Q: What are the target and the starting binder?

A: The target is a YecA family protein: MMAGPFKIGIEDDSGADLGFVLSCLALGMITMDELHRWIHHVMDQTPGGDVPAHLVALLAVKNRANVFRPNAAVMPRIPHDPFITDDRFDAMLGLQFFMRRDKPQVNDITQDEAEAALRRNPEVADRFFALFPFLTEAVG

The starting design is a 65-residue minibinder: MTIEELIVLFQKKFRKYIRNYEPVKELHENGSITDEQWEAFNEGKAEVVEIYVILQERYEELMKQ

Predicted complex (target, then binder):
Amino acid sequence: MMAGPFKIGIEDDSGADLGFVLSCLALGMITMDELHRWIHHVMDQTPGGDVPAHLVALLAVKNRANVFRPNAAVMPRIPHDPFITDDRFDAMLGLQFFMRRDKPQVNDITQDEAEAALRRNPEVADRFFALFPFLTEAVG
Amino acid sequence: MTIEELIVLFQKKFRKYIRNYEPVKELHENGSITDEQWEAFNEGKAEVVEIYVILQERYEELMKQ
Repeated sequence: MMAGPFKIGIEDDSGADLGFVLSCLALGMITMDELHRWIHHVMDQTPGGDVPAHLVALLAVKNRANVFRPNAAVMPRIPHDPFITDDRFDAMLGLQFFMRRDKPQVNDITQDEAEAALRRNPEVADRFFALFPFLTEAVG
Repeated sequence: MTIEELIVLFQKKFRKYIRNYEPVKELHENGSITDEQWEAFNEGKAEVVEIYVILQERYEELMKQ
């Protein structure tokens, strides 16, 4: 288990927070810069000798494909986050509709469905903004 | 396949992995999982990030136009 308050391991049994954050990246809810801001926040809360090597490596990644691209991969996969259920995945897409960056506004459910899921699952927004408090004003 | 279709495919595969994770983990821990089931699950897990990479490469190509 990694030292500190965050579940930031590379494996499924120790990586739930990293898994949630990388899921947000993969769904277009955050940018690479926002991922890096989160990593800096984790590093500020973690004694200097206890920061895992894969978080340091992620700071060097500029292109989001290179997080997982085979010959350059920092992460072999997204660590499992048991928080993410099917209904909570819908709610994450609800947040994604509001947090759009440079991707098409197309998902496998409609915006109305995603927003309804977000209303049903307020804990999704709670976790998202607890991990990315600097994004609270961006949503409004 | 369009970028939009690839986004939908990525999300479909990601949801399938999410839905399968806990049931498959339970079968694996209990010794009830077949080799075929375990291999299919691990292939699905890898496929999520593989499709993500393809999607991001397609998006980058479009942005260079």

All structures and binding outcomes here are computed; none are measured.

Q: What does the site look like?

A: Binder helix 1 lies along target F89 and L93, beside the acidic D86, D90 and D108. Helix 2 runs past target F68, R64 and R69. Each mutant carries several binder swaps and is compared with the reference, the best design so far.

Q: What does F14L+K45L+V49I do to the strength of the complex?

A: It is predicted to strengthen it, and becomes the reference. On helix 2, K45L gives up a salt bridge to target D12 but removes a positive charge beside target R77, which may help. The binder shifts, with L14 keeping only target F89 and I49 only target F68, so the contacts don't readily explain the gain.

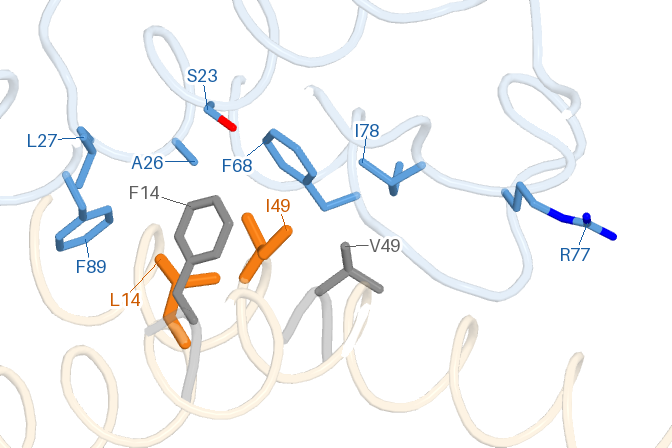
V49I and F14L, old side chains gray and new orange, with target F68, I78 and F89 in blue. Each close-up shows one of several predicted models, with close polar atoms joined by dashes; only those that persist from model to model count as bonds in the text.

Q: Would E43S+V53A+E57M bind weaker than the reference, or stronger?

A: Weaker, by prediction. On helix 2, M57 cannot keep the salt bridge to target R64, and the smaller A53 no longer reaches target A26 or R64. Either loss could matter, whereas binder E43 had little contact to lose.

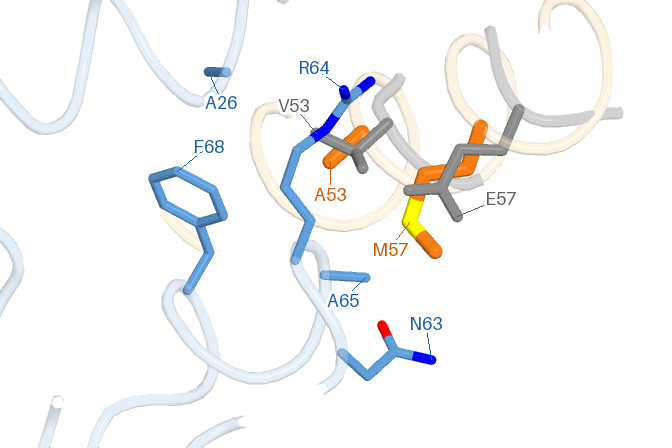
V53A and E57M with target A26, R64, A65 and F68.

Q: Is K12R+R15K+E22I+E47W affinity-enhancing, affinity-reducing or neutral?

A: Neutral in the prediction, so the reference stays. K15 still pairs with target D90, while R12 takes over the salt bridge to target D108, perhaps an even trade. I22 and W47 settle against target H80 and P70 without evident net benefit.

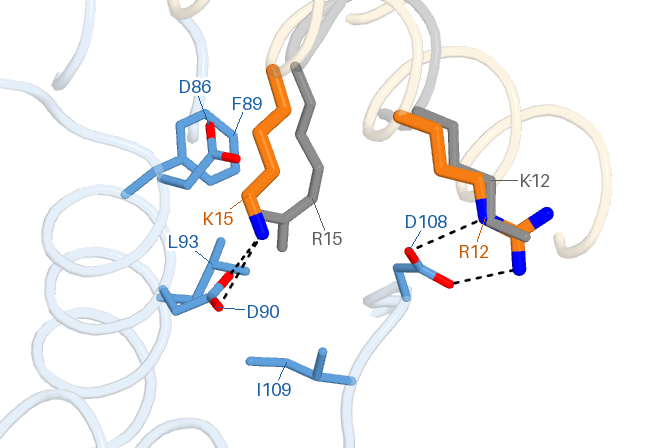
R15K and K12R with target D86, F89, D90 and D108.

Q: How would I7V+E22D+Y59F+M63R change the interaction?

A: It isn't expected to change it. V7 and F59 still meet target V106, R63 still meets target P104, and binder position 22 remains peripheral. This target loop seems to accept varied side chains.

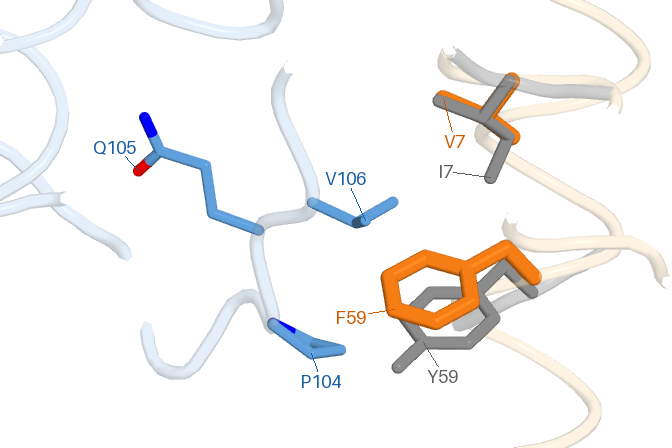
Y59F and I7V with target P104, Q105 and V106.

Q: What does Q11T+K12H+R15N do to the strength of the complex?

A: It weakens the modelled complex. On helix 1, the shorter T11 loses glutamine's hydrogen bonds to target N107 and the D108 backbone, and N15 loses the salt bridges to target D90 and D108. The binder shifts, and new hydrogen bonds from H12 and N15 apparently don't compensate.

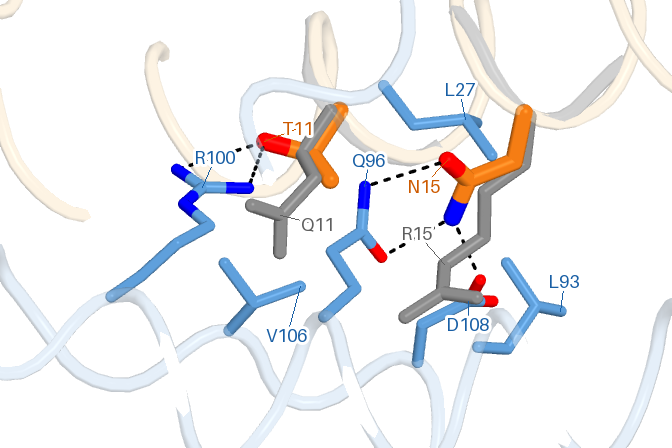
R15N and Q11T, the old binder overlaid on the new pose, with target L93, Q96, V106 and D108.

Q: Would K12E+E47Y+I49M+E50N bind weaker or stronger?

A: Probably neither; the predictions are roughly equal. M49 adds contact with target I78, and N50 hydrogen-bonds to the backbone of target A65. However, E12 puts a negative charge near target D108, possibly cancelling those gains.

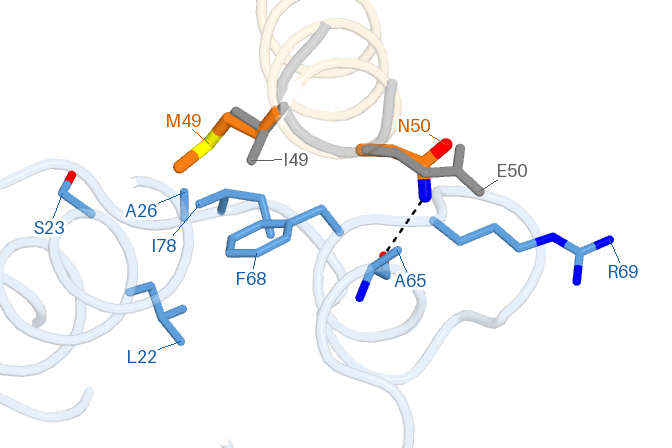
E50N and I49M with target A65, F68, R69 and I78.

Q: How would you classify R19M+Y21Q+A46S+E50M?

A: As affinity-enhancing, by prediction, and it becomes the reference. M19 trades a salt bridge with target D86 for contact along target I84, T85 and D86. Q21 adds a hydrogen bond to the backbone of target I78, while S46 and M50 both reach target P70. A closer fit on both helices may explain it, though no single swap can be credited.

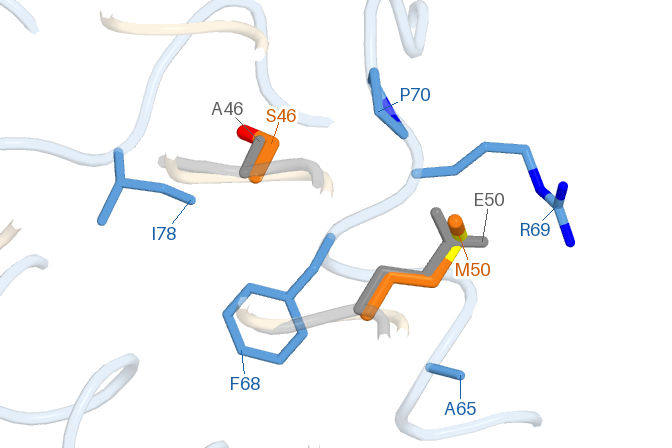
E50M and A46S with target A65, F68, R69 and P70.

Q: How would E4K+K25Q+E26A+E43N change the interaction?

A: No real change is predicted. Q25 and N43 gain hydrogen bonds to target D13 and N71, but binder E22 and Q56 lose theirs to target H80 and L27. Bonds at the rim also compete with water and may add little.

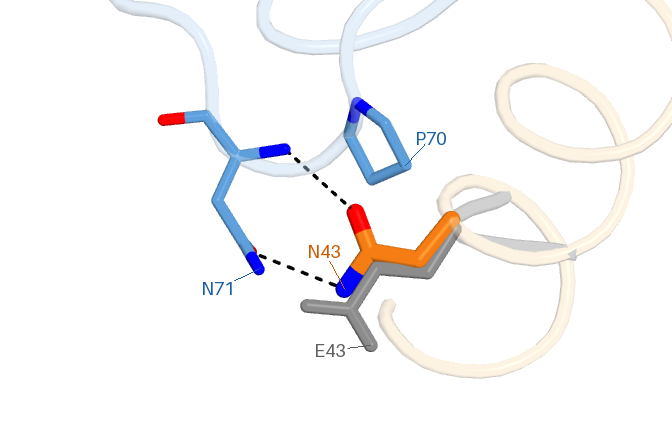
E43N with target P70 and N71.

Q: What does L45T+Y52K+E57D do to the complex?

A: It is predicted to weaken it. T45 lets go of target I78, and K52 replaces a ring lying against target A26 and L27 with a hydrogen bond to the A26 backbone. D57 keeps the salt bridge to target R64. Lost nonpolar contact is a plausible cause, and binder Q11 also sits less snugly.

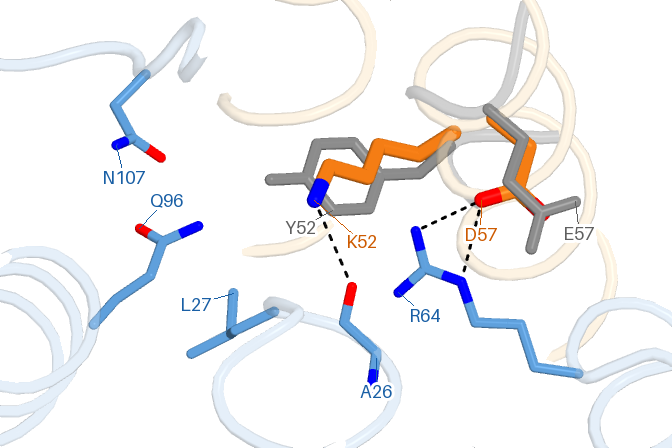
Y52K and E57D with target A26, L27 and R64.

Q: Would R15L+Q21N+N42D+I49E bind weaker or stronger?

A: Far weaker, the prediction says. L15 offers nothing polar to target D86 and D90, and N21 loses the backbone hydrogen bond to target I78. E49 gains a hydrogen bond to target H80 but places a charge against the nonpolar target A26 and F68, which is probably costly.

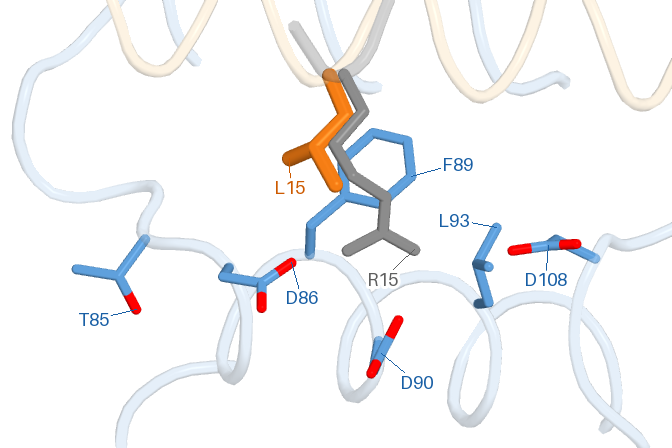
R15L with target D86, F89 and D90.

Q: Is Q11H+K12F+Q56F+Y59W enhancing, reducing or neutral?

A: Affinity-reducing, as computed. F56 cannot make glutamine's hydrogen bonds to target R64 and the L27 backbone. H11 stays against target F89 and L93 but loses the hydrogen bond to target N107. Both sites may prefer a flexible amide to a ring.

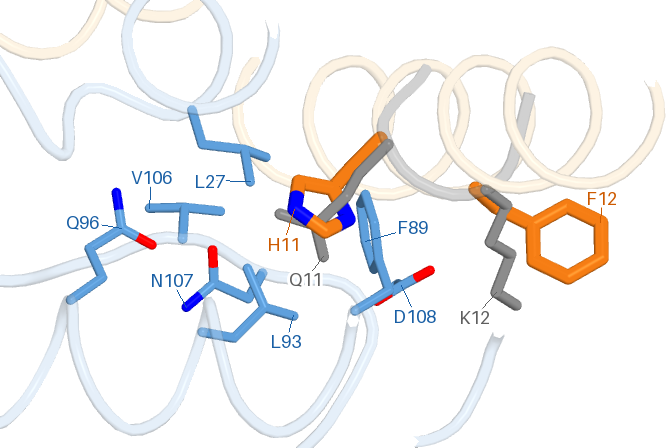
Q11H and K12F with target F89, L93, N107 and D108.

Q: How would L14F+Q21H+M63F change the interaction?

A: It likely wouldn't, going by the prediction. F14 adds target S23, A26 and L27 to its contact with F89, while H21 loses the backbone hydrogen bond to target I78. F63 stays on target P104. The extra bulk brings no net gain.

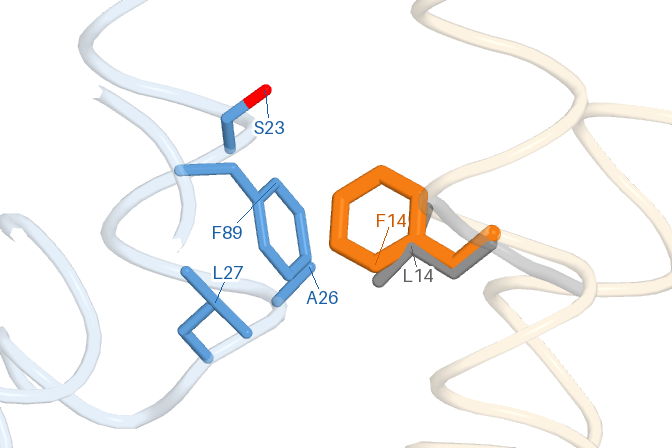
L14F with target S23, A26, L27 and F89.

Q: What does E22I+K25Q+Q56I+E57L do to the strength of the complex?

A: It greatly weakens the predicted complex. I56 and L57 give up the hydrogen bond and salt bridge to target R64, plausibly leaving that charge poorly satisfied. Q25 takes over binder E22's hydrogen bond to target H80, but binder Q11 loses its hold on target F89, L93 and N107.

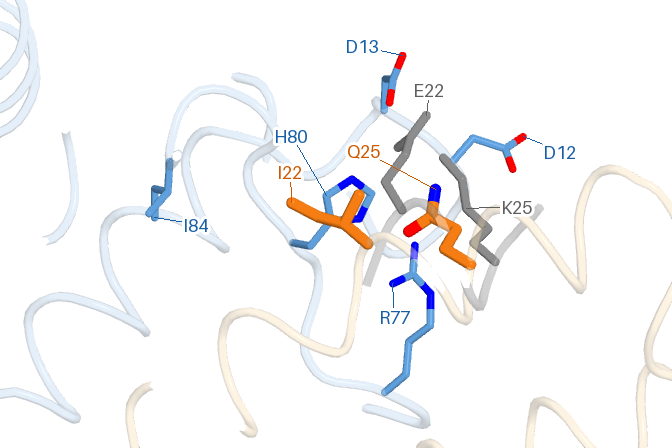
K25Q and E22I with target D12, H80 and I84.

Q: Would L14V+R15Q+E60D bind weaker or stronger?

A: Roughly equal binding is expected. V14 loses contact with target F89, and D60 adds a salt bridge to target K103. Q15 gives up arginine's salt bridges yet still touches target F89 and hydrogen-bonds to target D86, suggesting that a long polar side chain can serve here.

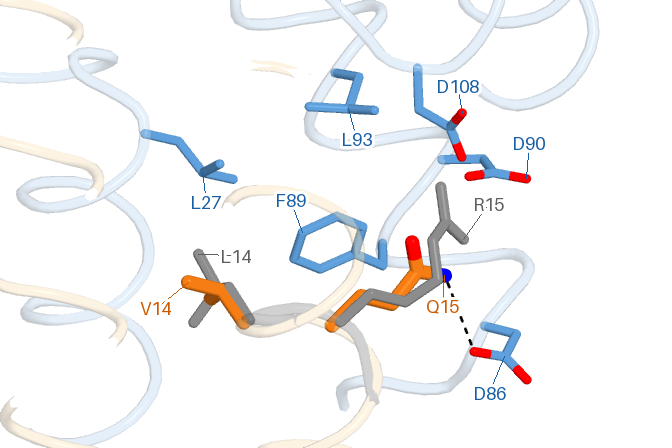
R15Q and L14V with target D86, F89 and D90.

Q: How would you classify K25I+E29G+L45E+E47D?

A: As affinity-reducing in the prediction. E45 only grazes target I78, where leucine made steady contact. That loss may outweigh I25 reaching target H80 and G29 removing a negative charge near target D12.

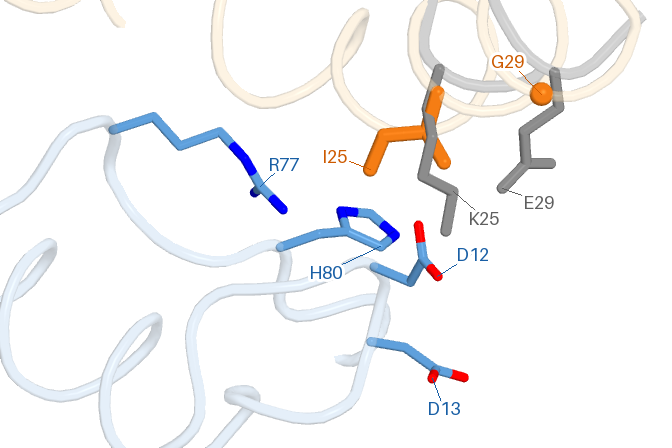
K25I and E29G with target D12, D13 and H80.

Q: How would K12L+E43F+Y59L change the interaction?

A: It is expected to stay about the same. L12 remains against target D108, F43 gains contact with target P70 and N71, and L59 keeps target P104 while losing V106. These look like small trades at the edges.

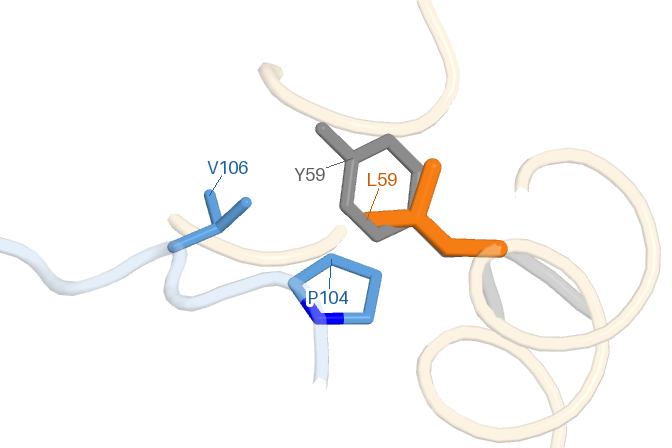
Y59L with target P104 and V106.

Q: Which design comes out best overall?

A: The one carrying F14L+K45L+V49I and R19M+Y21Q+A46S+E50M. It is predicted to bind far better than the start, with a confidently modelled interface: MTIEELIVLFQKKLRKYIMNQEPVKELHENGSITDEQWEAFNEGLSEVIMIYVILQERYEELMKQ

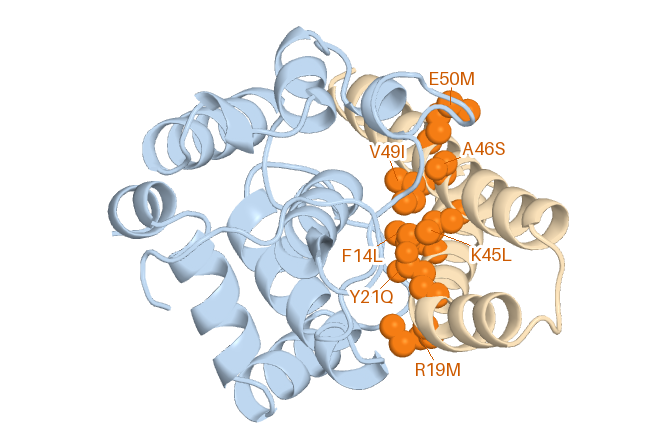
The final complex, with the target pale blue, the binder pale orange and side chains that differ from the start as orange spheres.

Q: What does this target want from a binder?

A: The swaps come in groups, so each position's role is inferred. On helix 1, the predictions favor glutamine at 11, bonding to target N107 and D108, and a long polar or positive side chain at 15, lying across target F89 toward the acids nearby. M19 and Q21 suit the target stretch from I78 to D86.

On helix 2, they favor nonpolar side chains at 45, 49, 50 and 53 and tyrosine at 52, covering target A26, L27, F68, P70 and I78. Beside these, Q56 and E57 give target R64 polar partners. Binder positions 14, 59 and 63 appear more forgiving.

The predictions argue against charged or small polar residues at 45, an acid at 49, lysine at 52, replacing Q11, and purely hydrophobic residues at 15, 56 or 57.